Engineer: This site on a DUF1569 domain-containing protein from Flammeovirga mixes greasy side chains with histidines and lysines. How does a 67-residue minibinder cover the former while accommodating the latter?

The target sequence is MEIIDLVNQLSHYNKPNILLKKKSKVSAVGVDWHLYHSILSINKICEALLISNPNLFMSHFNIKWWIIKMIKKFPRGKAKAPKYVTNFGTIDQVIVDMEIEKSYQLLIDIDQLSTKHYFKHFVFGDLPLNDAKKLMMIHTQHHIDIIEDIIRN

The starting binder is QDEFDEEFFEMMAEEYMEMMKAMAEEMAKNIDPEQKKILEELLKSAKDEEEKLDVLLKFALYLYLNQ

A model of the two together, with the target as the first chain:
Amino acid sequence: MEIIDLVNQLSHYNKPNILLKKKSKVSAVGVDWHLYHSILSINKICEALLISNPNLFMSHFNIKWWIIKMIKKFPRGKAKAPKYVTNFGTIDQVIVDMEIEKSYQLLIDIDQLSTKHYFKHFVFGDLPLNDAKKLMMIHTQHHIDIIEDIIRN
Amino acid sequence: QDEFDEEFFEMMAEEYMEMMKAMAEEMAKNIDPEQKKILEELLKSAKDEEEKLDVLLKFALYLYLNQ
């Protein structure tokens, strides 16, 4: 599974009748929010990777990050009710599509980076390219799971 | 811009902490009552959300190593 496969899956939810779906038992926000937040998060991490200076990368062992990578082999509970409330304003199909198109280009651009390009994470420290991609995968899958729970009959 | 991006990344960091907490809590659902009580006391004594996440992740590692 690659991050591009998840972006393609996010793109499939970008339909007006799906974007409007909400299920308060699952999440305080609807499909439109989860989709836009996911694609925006991917793009912001990619942009941070692209502007990073690999000469400034500081490799530190982070036990929290190591545990999270290791535990991902075990069944994890599905987080169904995120608590954050970032207001993106109006989220429609066109705005989401523009961000998805941006994502396709950004993912191509980061494929050309060296492994020492990094994303500075407040909790995990400097995440090199491959770890940043893994973080994007974990985060995006989390929101896809929520979207699926919202749309499931 | 820089202020929006900083606020956005701070929100993302909190989100990741909540995701990892939920994962660790899901793993802890089937632990015996004695272990559950110990975990709850450790979480109660944690000073902030970062310490709570640290407790949860270390406990999840303990469960992983003793499977």

Analyst: Each step alters the best binder so far, which we call the reference. All structures and binding effects here are computed predictions, not experimental findings.

Engineer: What happens with E10R and E15S together?

Analyst: The predicted effect is negative. In the binder's first helix, E10 rests on target F122, while E15 hydrogen-bonds to target H37, H139 and H143. Serine may be too short to reach those histidines, but the variant has no reliable pose and neither substitution can be singled out.

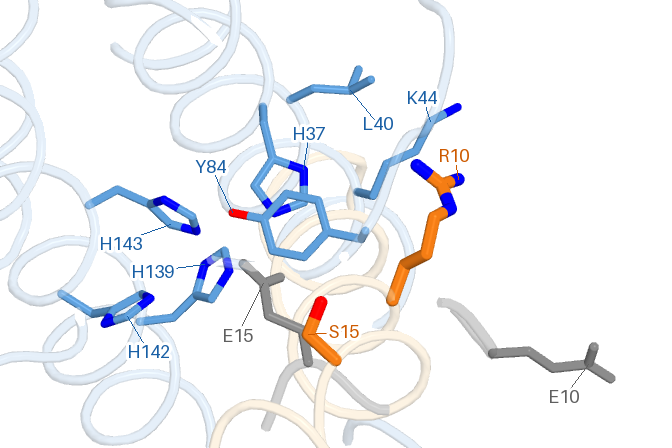
E15S and E10R overlaid on the earlier pose near target H37, H139 and H143, with old side chains gray, new ones orange and target residues blue. Only one of the repeated predictions is pictured each time, with dashes for its possible hydrogen bonds; the description keeps to bonds found in a majority of the models.

Engineer: And M19Q, further along that helix?

Analyst: It is predicted to impair binding. M19 lies against target H139 and H142, and a polar amide may cover those rings less well. The variant's placement is uncertain.

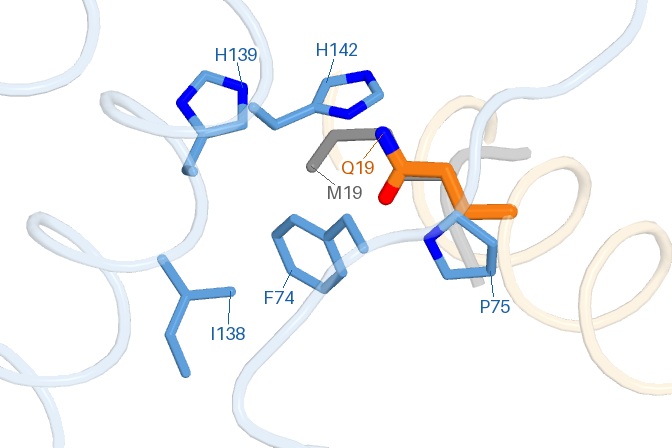
M19Q beside target H139 and H142.

Engineer: What about F8G?

Analyst: The modelled interface deteriorates, leaving no dependable pose. In the first helix, F8 nestles among target H37, L40, S41, K44 and F88. Glycine presumably gives up that packing and may loosen the helix.

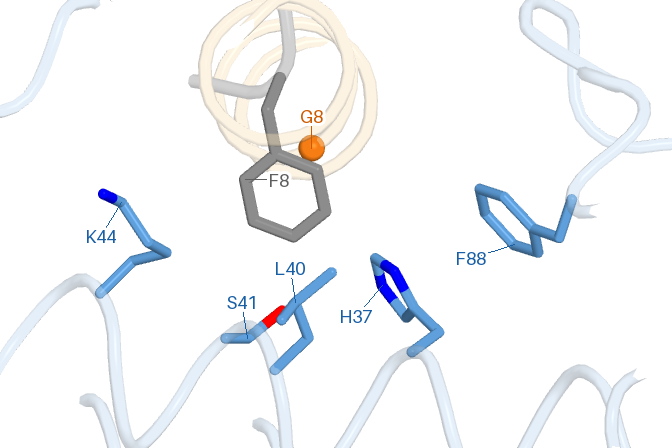
F8G with target H37, L40, S41, K44 and F88.

Engineer: How does E15I fare?

Analyst: It is predicted to diminish binding. Its contacts are unresolved, but isoleucine cannot hydrogen-bond to the target histidines, which suggests this position needs more than bulk.

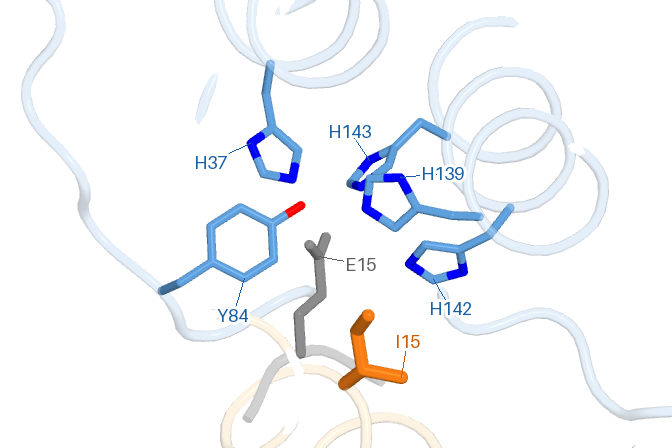
E15I overlaid on the earlier pose near target H37, H139 and H143.

Engineer: And L61R, in the third helix?

Analyst: The predicted effect is negative. L61 meets target W66 and I67, a greasy patch that probably suits a charge poorly, though the variant has no trustworthy pose to confirm that.

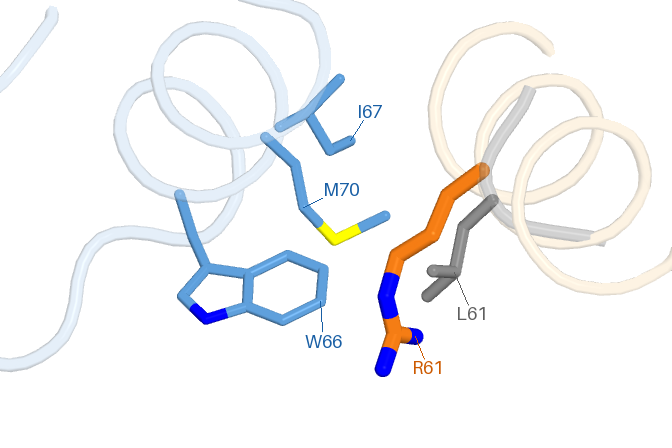
L61R near target W66, I67 and M70.

Engineer: What does M12L do?

Analyst: The modelled interface improves, making this the reference. Leucine keeps methionine's contacts from the first helix to target S41 and I45, and adds H139. Its compact, branched shape may fit better. Elsewhere, binder M27 gains target P75, while binder Y64 leaves target M70.

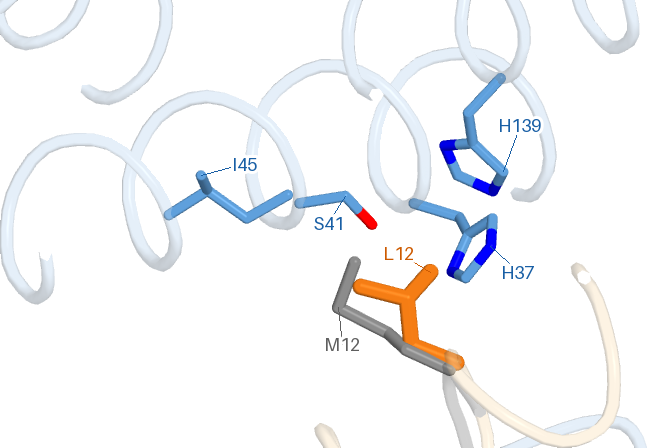
M12L among target S41, I45 and H139.

Engineer: With L12 in place, what about E15R?

Analyst: It is predicted to impair binding severely, and no convincing pose emerges. A long, positive side chain probably cannot replace the carboxylate that accepts hydrogen bonds from the target histidines.

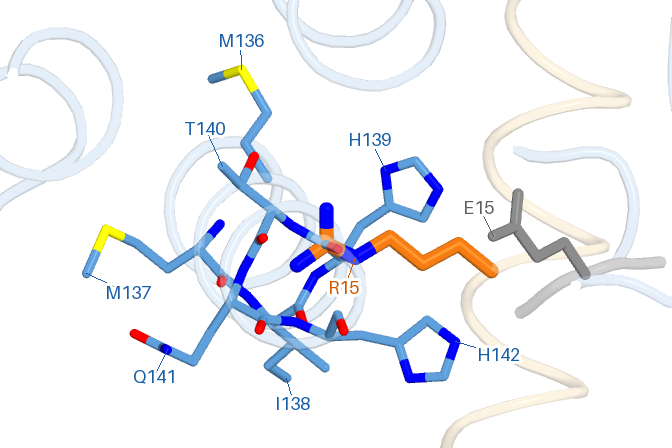
E15R overlaid on the earlier pose near target H139 and H142.

Engineer: And M23I?

Analyst: The predicted effect is strongly negative. Here M23, in the first helix, touches target F74. Isoleucine is shorter and branches near the backbone, so it may lack the reach, but its placement is uncertain.

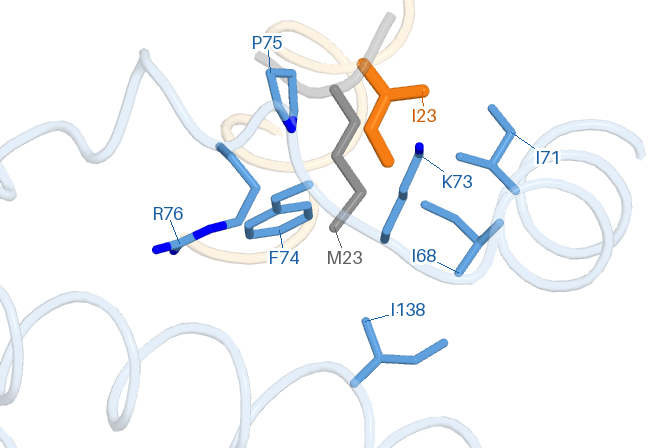
M23I near target I71, F74 and P75.

Engineer: What about L12F with D54G?

Analyst: The modelled interface deteriorates sharply, with no reliable pose. Phenylalanine may crowd L12's space by target S41, I45 and H139, while glycine removes the third helix's salt bridge from D54 to target K64. Either could be responsible.

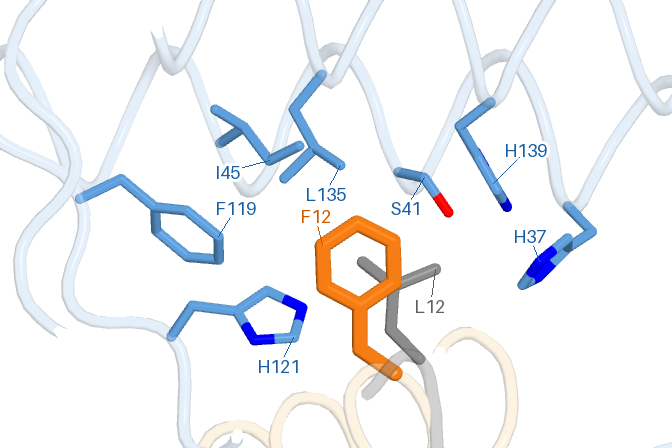
L12F among target S41, I45 and H139.

Engineer: How about M20R?

Analyst: It is predicted to diminish binding greatly. M20 extends from the first helix to target I68. The variant's contacts are unresolved, but a charge plausibly suits that hydrocarbon surface poorly.

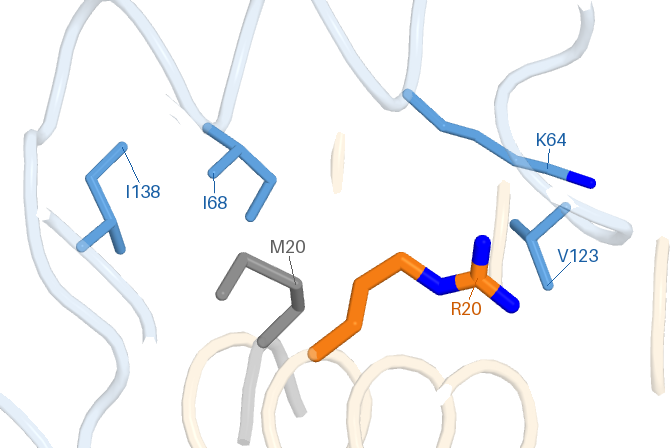
M20R near target K64, I68 and V123.

Engineer: And Y16H, in the same helix?

Analyst: This is predicted to boost binding and becomes the reference. Histidine retains tyrosine's packing against target H121, L135 and H139, and adds a hydrogen bond to H121, a likely source of the gain. Binder M20 also picks up target K64 and F124, although binder L12 loses target S41 and binder M19 loses target I138.

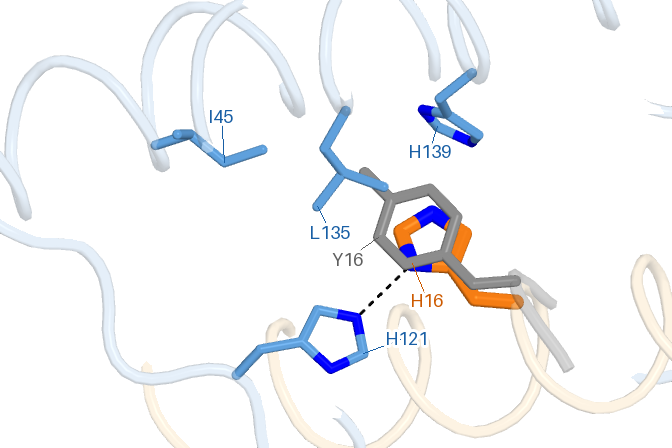
Y16H with target H121, L135 and H139.

Engineer: What comes of F9E with E10T?

Analyst: The predicted effect is negative. In the first helix, F9 covers target K44, A48 and F119, whereas glutamate touches F119 and F122. T10 keeps E10's contact with F122. A charge against aromatic rings may be costly, but the two effects cannot be separated.

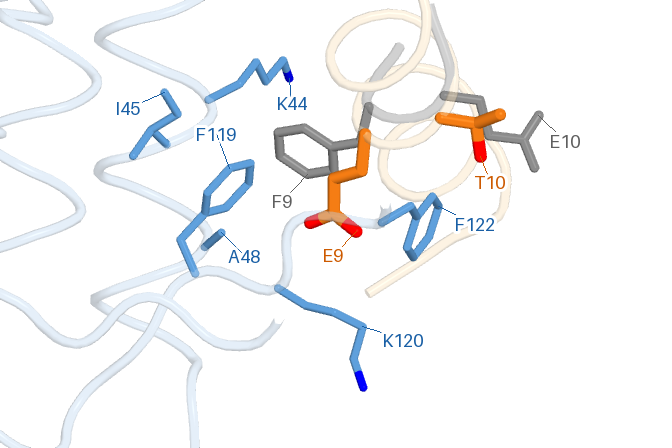
F9E and E10T near target K44, A48, F119 and F122.

Engineer: And F9L alone?

Analyst: Predicted binding is essentially unchanged, so the reference stays. Leucine holds target F119 but loses K44 and A48, suggesting those contacts are dispensable. Binder F8 gains target H37 and F88, while binder D5 comes near the like charge of target E47; these shifts may offset each other.

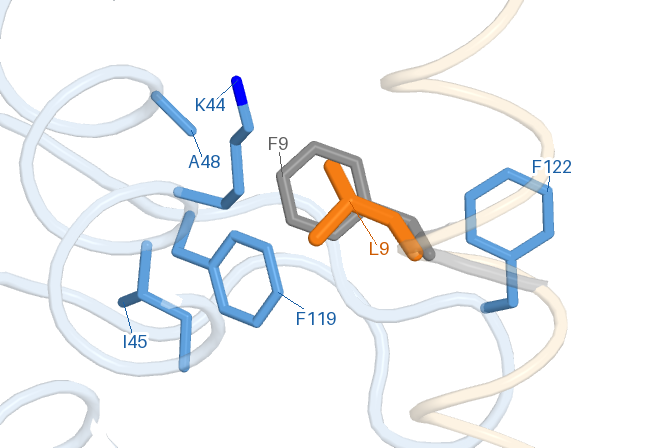
F9L near target K44, A48 and F119.

Engineer: What about E50N, in the third helix?

Analyst: It is predicted to improve binding and is carried forward. In the reference, E50 only grazes target K64, whereas asparagine hydrogen-bonds to it. A well-placed neutral partner seems more useful than a loosely engaged charge.

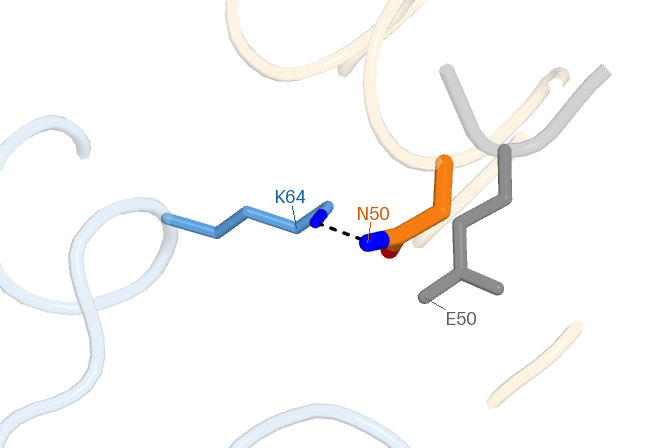
E50N beside target K64.

Engineer: And E3I with A22Q?

Analyst: The predicted effect is positive, and both join the reference. Position 3, in the opening loop, has no lasting target contact either way. In the first helix, Q22 brushes target P75, R76, K80 and P82, where alanine had no steady partner, and binder E18 gains target P82. These modest changes do not establish which substitution helps, or why.

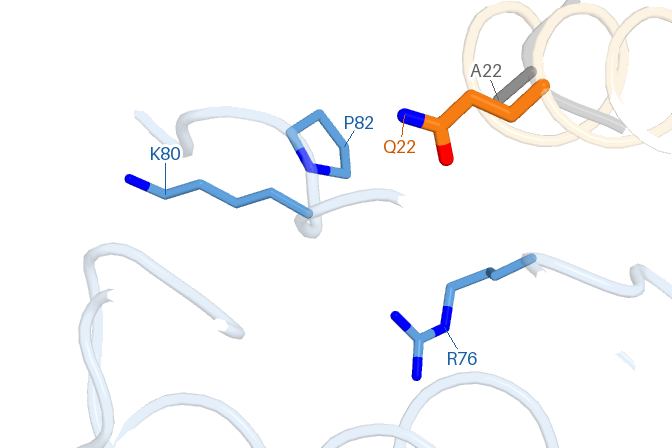
A22Q near target R76, K80 and P82.

Engineer: How do M11Q and M17L fare together?

Analyst: The modelled interface deteriorates. Both lie in the first helix: Q11 swaps packing on target T86 for a hydrogen bond, and L17 keeps target V123 while adding K64. Binder E18 loses target P82, but the contacts offer no clear explanation.

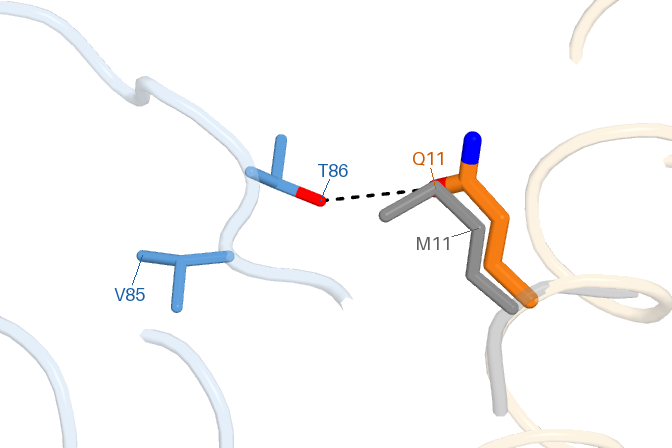
M11Q beside target V85 and T86.

Engineer: What does M23I do in this reference?

Analyst: It is predicted to impair binding. M23 now spans target I68, I71, F74 and P75, and isoleucine keeps only P75, which supports the argument about reach. Binder E18, M19 and M20 also lose contacts, and new ones from binder H16 and D54 apparently do not compensate.

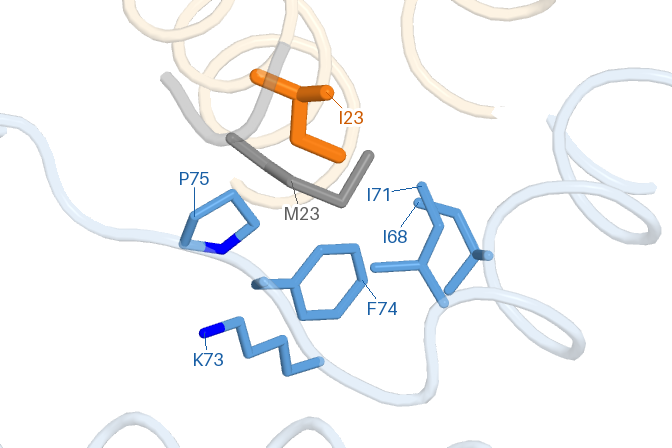
M23I with target I68, I71, F74 and P75.

Engineer: And F9E with L53V?

Analyst: The predicted effect is strongly negative. E9 keeps target F119 and F122 but loses K44 and A48, while V53, in the third helix, touches target K64 as leucine does. Binder E18 loses target P82 and binder M23 loses target F74, despite gains elsewhere. Since leucine is tolerated at position 9, the charge is a plausible cause, though F9E is never tested alone.

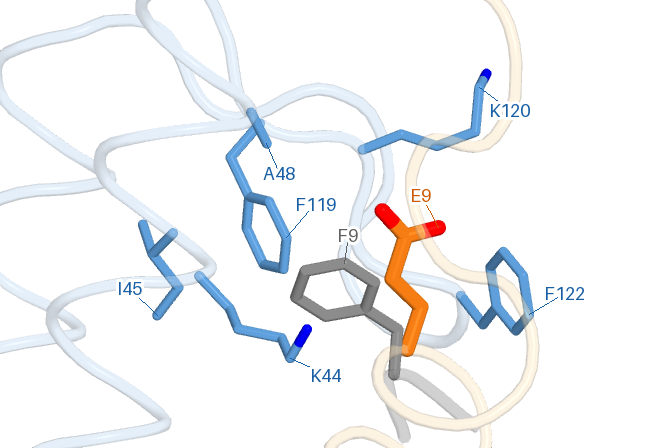
F9E near target K44, A48, F119 and F122.

Engineer: Which design is best overall?

Analyst: The one carrying E3I, M12L, Y16H, A22Q and E50N. It is predicted to bind far better than the start, with a confidently modelled interface.

Its sequence is QDIFDEEFFEMLAEEHMEMMKQMAEEMAKNIDPEQKKILEELLKSAKDENEKLDVLLKFALYLYLNQ

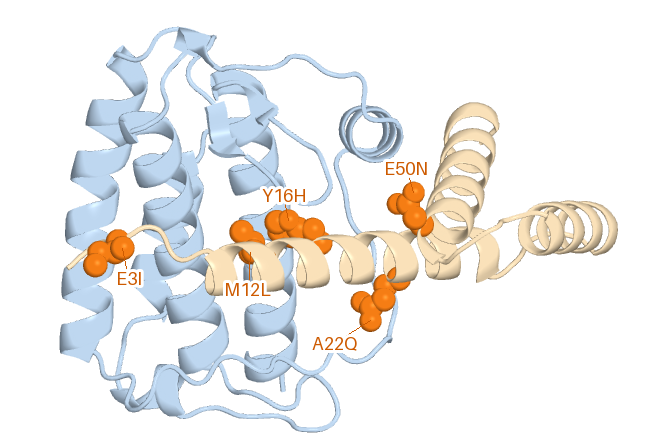
The final complex, with the target pale blue, the binder pale orange and side chains that differ from the start as orange spheres.

Engineer: So what does this target want from a binder?

Analyst: The predictions favor nonpolar packing around a few well-placed polar groups. On the binder's first helix, that means a large hydrophobe at 8 against target L40 and K44, phenylalanine or leucine at 9 against F119, and leucine at 12 against I45. Flexible methionines at 19, 20 and 23 cover the target surface from H139 and H142 across to I68, I71 and F74. On the third helix, binder L61 covers target W66 and I67.

The favored polar pairings are binder E15 with target H37, H139 and H143, binder H16 with target H121, and binder N50 with target K64. The salt bridge from binder D54 to that lysine is also retained, though its contribution is not isolated.

The predictions argue against replacing E15, stripping the side chain from 8, putting polar or charged groups at 19, 20 or 61, and using isoleucine at 23. Glutamate at 9 and phenylalanine at 12 also look risky, although each appears only alongside another substitution.